# Substitutions in a nanobody against an Anaerofustis glutaredoxin domain

Target, a glutaredoxin domain-containing protein from Anaerofustis: MSFKMYGMNSCIDCINAKKLLKEKNINYELIEITEDTTSMKEFLKLRDNLNEFVKVRQRSTIGVPFFVFDDGKMTFDVDEAIEHYKK

Starting nanobody (VHH): QVQLQESGGGLVQAGDSLRLSCTTSGSTSSIFATGWFRQAPGEEREFGASILIFDVTLYADSVKGRFTISRDNAKNTVYLQMNSLKAEDTAVYYCAAIDYSSSRRRSRFSYWGQGTQVTVSS

The site spanned the target's strands around Lys4 and Val68, a helix face bearing Leu46, and the acidic Asp70–Asp71 loop leading into Gly72, Lys73 and Met74. Numbering is sequential along each chain and follows no antibody scheme.

All structures and binding effects described here were computed, not observed. Each variant was built on the best design so far, called the template, and compared with it.

## CDR2 and CDR3 along the strands and acidic loop

The first variant combined V56Y in CDR2 with F109R in CDR3. The binder's Val56 had packed on target Leu46, and its Phe109 on target Asp71. Predicted recognition of the target was far poorer than in the template, and no reliable pose emerged. Tyrosine may have crowded the helix, or arginine may have been a poor substitute for a flat ring despite the nearby acid. The pair could not be separated.

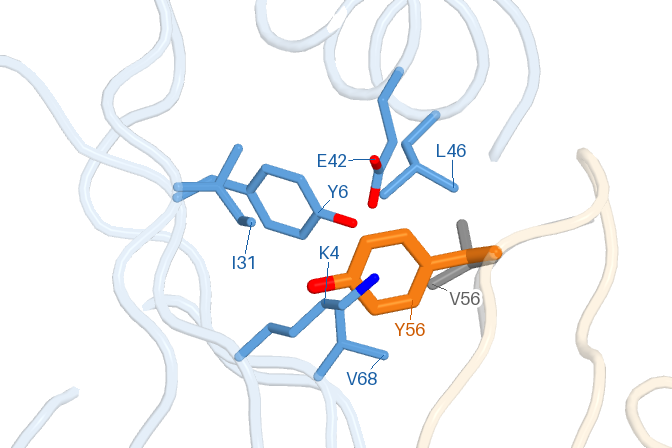
V56Y laid onto the earlier pose near target Lys4, Leu46 and Val68, with the old side chain gray, the new one orange and target residues blue. Throughout, dashed lines are the polar contacts of just the one model drawn; a bond that most other predictions lack is treated as absent in the text.

T57S and S107D came next. Binder Thr57 had made a backbone hydrogen bond to target Lys4, while Ser107 lay against target Asp71 and Lys73. Carrying both, the binder was severely impaired in predicted binding and had no dependable placement. Serine retains the backbone groups of threonine, so repulsion between the new aspartate and Asp71 was the more obvious suspect, though it was not tested alone.

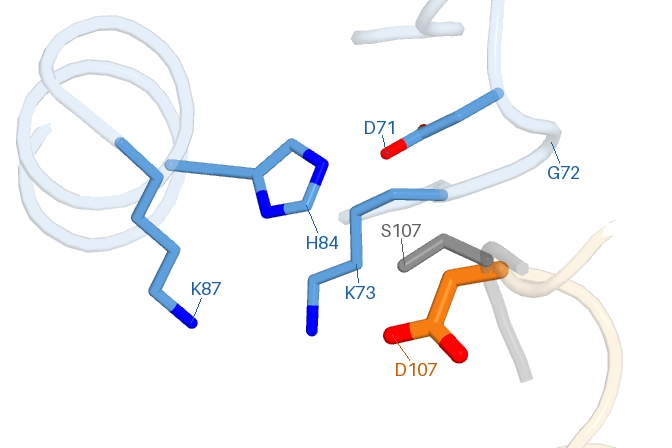
S107D beside target Asp71, Gly72 and Lys73.

F109L, on its own, replaced the binder ring that rested on target Asp71. It was computed to be a strongly affinity-reducing change, leaving the complex without a convincing pose. Hydrophobicity alone evidently did not suffice. The broad aromatic face may have covered the target loop, or supported CDR3, in a way leucine could not.

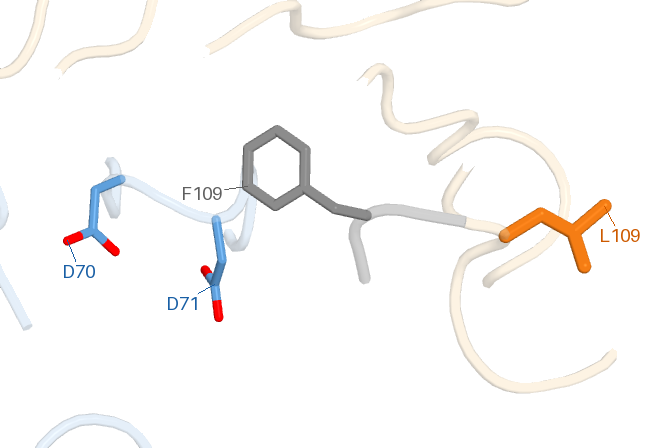
F109L laid onto the earlier pose next to target Asp70 and Asp71.

L58F was paired with I98V. In CDR2, Leu58 had packed on target Phe3, Val68, Phe69 and Asp70; in CDR3, Ile98 had touched target Asp71. With these substitutions the binder was predicted to bind better, and the variant became the template.

Phe58 kept the leucine's partners and added Lys4, while Val98 stayed on Asp71. Binder Val56 also reached Lys4, Arg105 gained a backbone hydrogen bond to target Lys73, and Arg106 came near the like charge of target Lys87. The backbone hydrogen bond from binder Tyr59 to target Ser2 disappeared, as did the salt bridge from binder Lys64 to target Glu29. Fuller coverage of the strands by the ring was a plausible cause of the gain, though Val98 may have contributed.

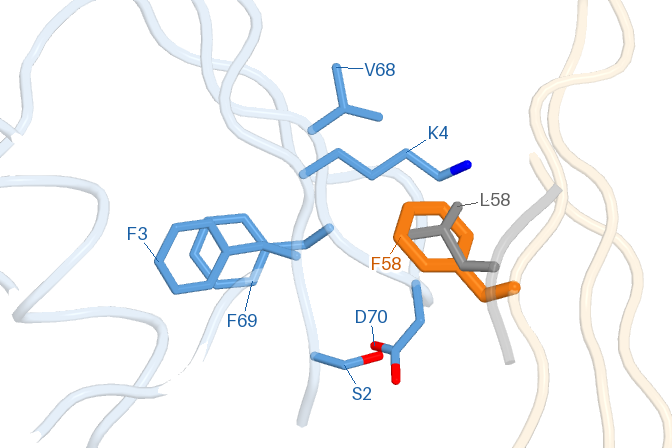
L58F against target Phe3, Lys4, Val68, Phe69 and Asp70.

## The Gly72–Lys73 edge and its surroundings

V98H and R105K altered two CDR3 residues: the valine on target Asp71 and the arginine with a backbone hydrogen bond to target Lys73. Following these substitutions, modelled binding was reduced. His98 only grazed Asp71, Lys105 lost the hydrogen bond and merely brushed target Lys87, and binder Ser107 came off Asp71. Arg106 moved away from Lys87, but the broader loosening of CDR3 probably outweighed any relief.

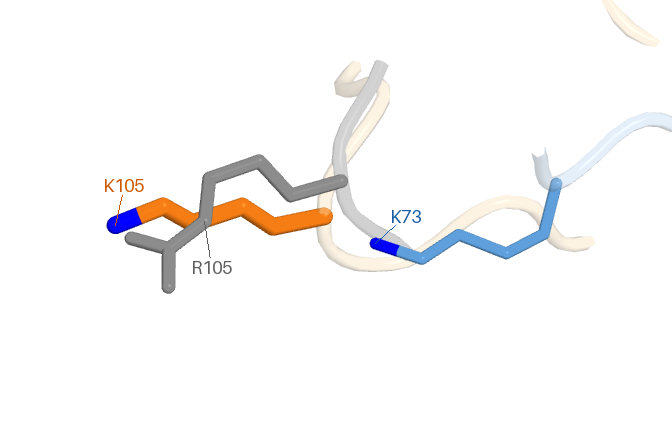
R105K near target Lys73.

F58L restored the original leucine in place of the ring on the target's strands, and S107L replaced the serine against target Asp71 and Lys73. This variant was expected to bind far less tightly than the template, and it could not be placed with confidence. Leu58 had supported a pose in the starting design, so suspicion fell more on Leu107, a bulky nonpolar group between charged residues.

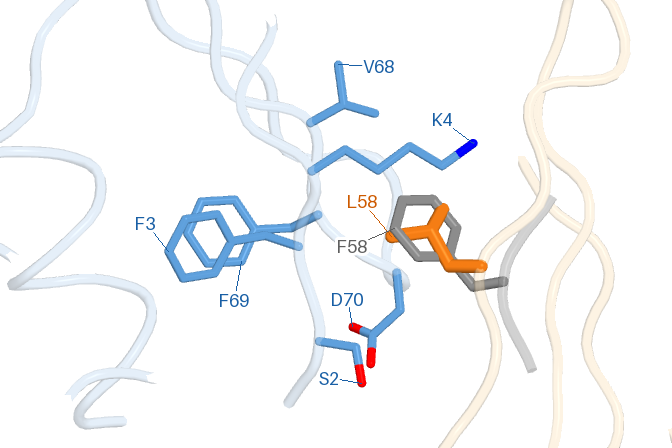
F58L beside target Phe3, Lys4, Val68 and Phe69.

L52S was combined with S103A. Binder Leu52 had come to pack on target Gly72, whereas Ser103 had no lasting contact. Predicted recognition fell far below that of the template, and no trustworthy pose remained. Glycine leaves its backbone exposed for a neighbouring side chain to cover, so shrinking Leu52 to a polar serine was the likelier cause.

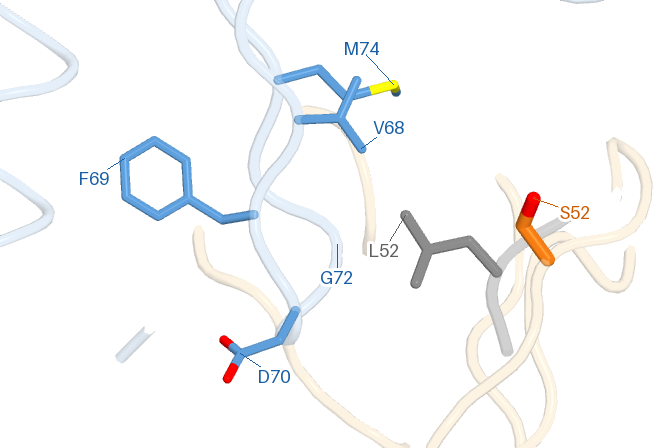
L52S near target Val68, Gly72 and Met74.

V56E put a carboxylate where the binder's valine had packed on target Lys4 and Leu46. The binder was greatly impaired in computed binding and lacked a well-defined pose. Although Lys4 offered a positive charge, the valine had probably been using its aliphatic stem. Glutamate would be costly to bury against Leu46 and could be repelled by target Glu42.

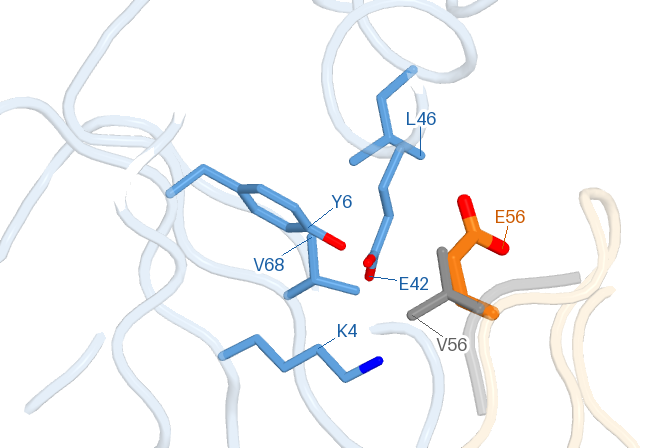
V56E among target Lys4, Glu42 and Leu46.

R106Y removed the binder's positive charge near target Lys87. The substitution was predicted to be roughly affinity-neutral, and the template was kept. Tyr106 made only glancing contact with Lys87, and the backbone hydrogen bond from binder Arg105 to target Lys73 was lost. Either the repulsion had been minor, or its removal was offset by that loss.

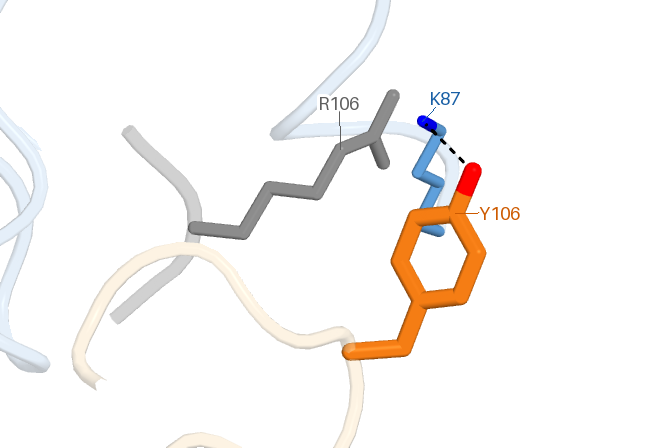
R106Y near target Lys87, with the earlier binder laid onto the new pose.

## CDR2 across the strands and helix

F58I exchanged the ring lying on target Phe3, Lys4, Val68, Phe69 and Asp70 for a branched aliphatic group. With this substitution, the binder was expected to bind worse. Ile58 gave up Phe3 and touched Ser2, and binder Val56 lost Lys4. The Lys64 salt bridge to target Glu29 returned, and binder Phe47 and Phe109 picked up target Ser2 and Asp70, respectively. These gains did not compensate, which suggested that the ring's fit mattered more.

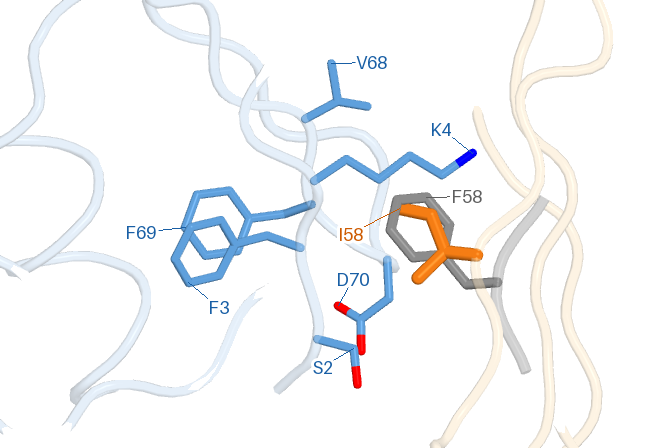
F58I against target Ser2, Phe3, Lys4 and Val68.

I53V shortened a CDR2 side chain that by then only skimmed target Leu50. Predicted binding was essentially unaltered, and the substitution was not retained. Val53 skimmed Leu50 in the same way, consistent with a peripheral position. The Arg105 hydrogen bond to target Lys73 again vanished without evident cost.

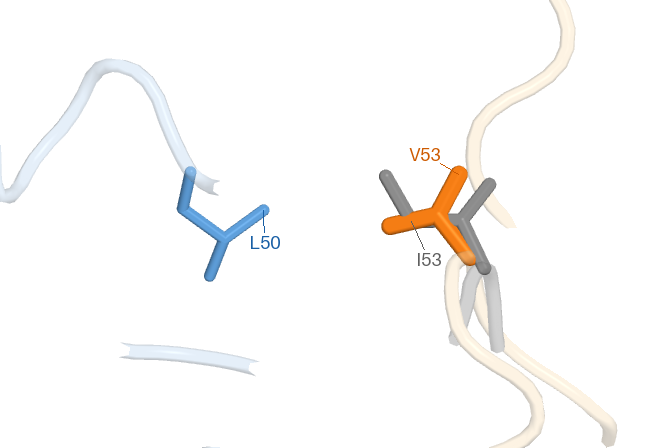
I53V next to target Leu50.

A33H and F58Y were made together. Ala33 in CDR1 had lightly touched target Asp71 and Gly72, and Phe58 had covered the target's strands. The variant was modelled as binding far less tightly than the template, with no credible pose. Histidine may have been too large beside the loop, or the tyrosine hydroxyl may have lacked room or a partner. Neither effect was isolated.

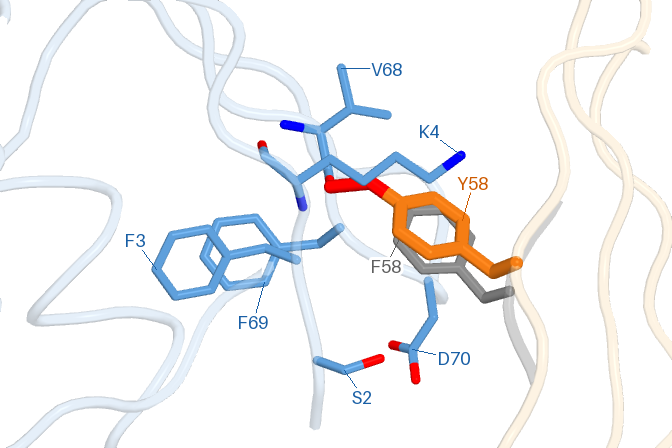
F58Y beside target Phe3, Val68, Phe69 and Asp70.

F58V placed a much smaller side chain at the binder's contact with target Phe3, Lys4, Val68 and Phe69. Computed recognition was poorer than in the template. Val58 reached only Ser2 and Asp70. Binder Phe54 lost target Leu46, Val56 lost Lys4, and Arg105 lost its hydrogen bond. As with isoleucine, Phe47 met target Ser2 and the Lys64–Glu29 salt bridge reappeared without rescuing the design. A large side chain at 58 seemed to help seat the rest of CDR2.

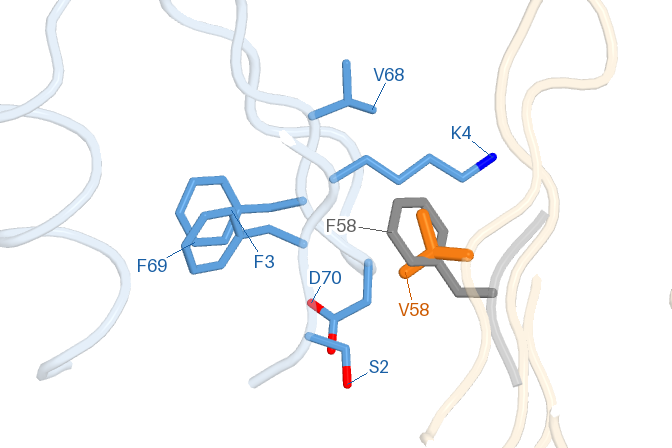
F58V near target Ser2, Val68 and Asp70.

V56I was paired with S103A. Binder Val56 had packed on target Lys4 and Leu46, and Ser103 had made no consistent contact. Carrying these substitutions, the binder was improved in predicted binding, and both entered the template. Ile56 kept the valine's partners and extended to target Glu42, while Ala103 remained uninvolved. The extra carbon probably filled space between strand and helix without the bulk of tyrosine or the charge of glutamate, although an indirect effect of Ala103 could not be excluded.

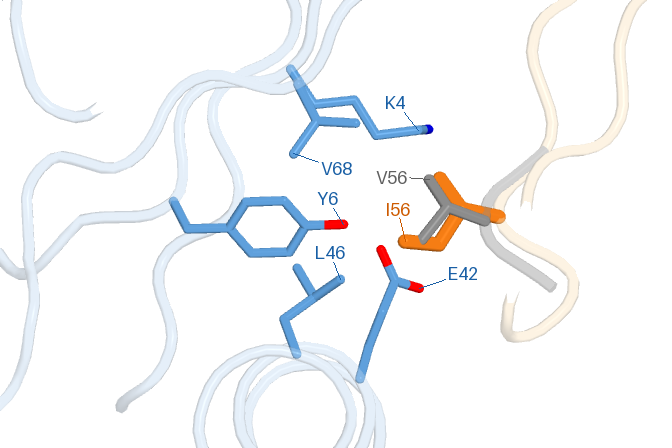
V56I among target Lys4, Glu42 and Leu46.

## The Asp70 loop and the Leu46 helix

S50N and F54W changed two CDR2 contacts. Ser50 had hydrogen-bonded to the backbone of target Asp70, and Phe54 had lain across target Lys45, Leu46, Asn49 and Leu50. The pair was predicted to be strongly affinity-reducing. Asn50 kept the hydrogen bond and also packed on Asp70, but Trp54 held only Asn49 and Leu50, and binder Leu52 left target Gly72. Either larger side chain could have pushed CDR2 out of its close fit.

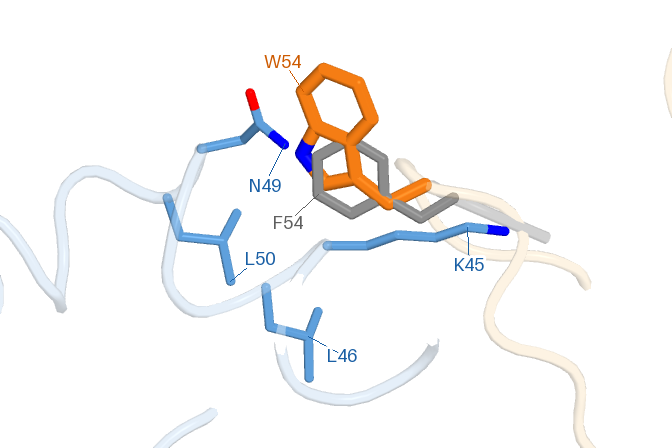
F54W against target Lys45, Leu46, Asn49 and Leu50.

S50G and L52M removed the binder hydroxyl at the target's Asp70 backbone and replaced the leucine on target Gly72. With both made, the binder was expected to bind much worse. Gly50 had no stable contact, and Met52 packed on target Val68 instead of Gly72. Both holds on the loop were thus lost, and glycine may also have made the binder's strand more flexible.

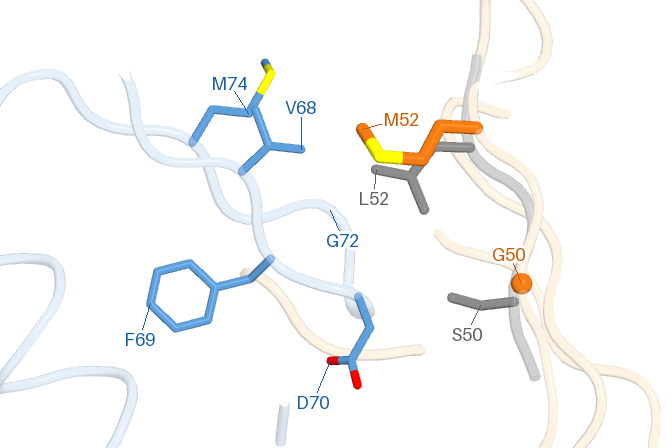
L52M and S50G near target Val68, Asp70 and Gly72.

S50R and F54L again replaced the serine bonded to target Asp70 and the ring on the target helix. Modelled binding was sharply reduced, and the pose shifted. Arg50 still bonded to the Asp70 backbone, Leu54 kept the ring's partners, and Ile56 gained target Val68. However, binder Phe32 lost target Met74, Phe47 lost Asp70, and Leu52 lost Gly72. The long arginine may have levered the binder off the loop. As with asparagine, keeping the hydrogen bond was not enough.

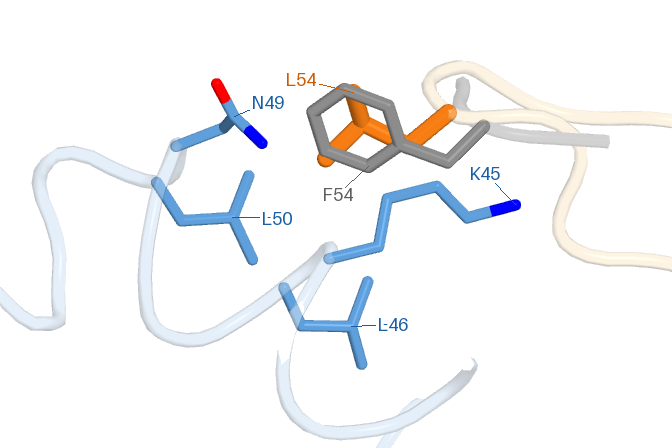
F54L against target Lys45, Leu46, Asn49 and Leu50.

A33V enlarged the CDR1 alanine, which in this template only brushed target Asp71. The variant was predicted to bind more tightly than the template and was carried forward. Val33 made light contact with target Asp70, Asp71 and Gly72. A compact branched group may have filled a small gap or steadied neighbouring binder residues, but such faint contacts did not fully explain the gain.

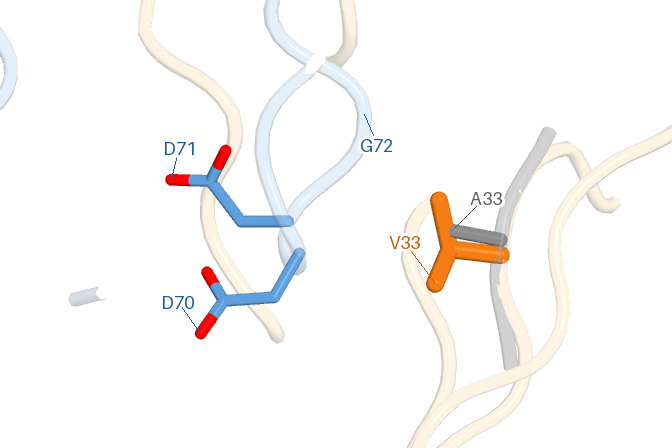
A33V beside target Asp70, Asp71 and Gly72.

## What the target wants from a binder

The best design overall carried A33V, V56I, L58F, I98V and S103A. It had a confidently modelled interface and was predicted to bind far better than the starting nanobody.

Final sequence: QVQLQESGGGLVQAGDSLRLSCTTSGSTSSIFVTGWFRQAPGEEREFGASILIFDITFYADSVKGRFTISRDNAKNTVYLQMNSLKAEDTAVYYCAAVDYSSARRRSRFSYWGQGTQVTVSS

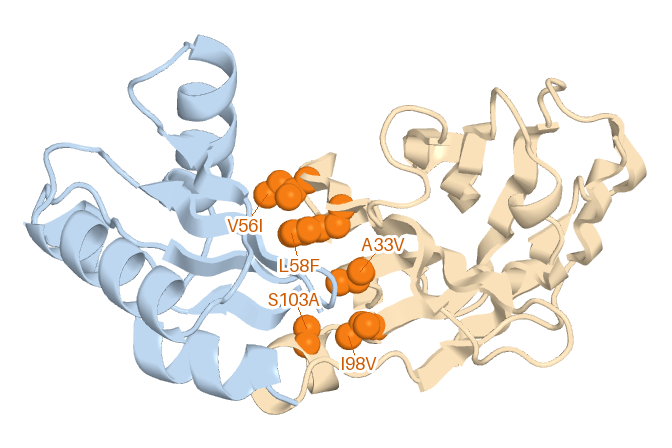
The final complex, with the target pale blue, the binder pale orange and side chains that differ from the start as orange spheres.

The predictions favored a closely fitted, nonpolar CDR2 across the target's strands and helix. Binder position 58 did best with phenylalanine over target Phe3, Lys4, Val68 and Phe69. Position 56 suited a branched aliphatic residue between Lys4 and Leu46, with isoleucine in the best design. Beside them, Thr57 supplied a backbone hydrogen bond to Lys4, and Phe54 covered the helix.

Along the target's Asp70–Met74 stretch, the predictions favored shape over added charge. They retained a small hydrogen-bonding Ser50 at the Asp70 backbone, Leu52 on Gly72, and the rings of Phe32, Phe47 and Phe109 on the target surface. Compact valines sat at binder positions 33 and 98, and Ser107 lay against Asp71 while hydrogen-bonding to the Lys73 backbone. Positions 53 and 106 tolerated the substitutions tried.

The clearest substitutions to avoid, each tested alone, were glutamate at 56, leucine at 109, and isoleucine or valine at 58. Replacements at 50, 52, 54 and 107 were also disfavored, but only as members of pairs. The predictions gave no reason to trade central packing for the outlying salt bridge to target Glu29.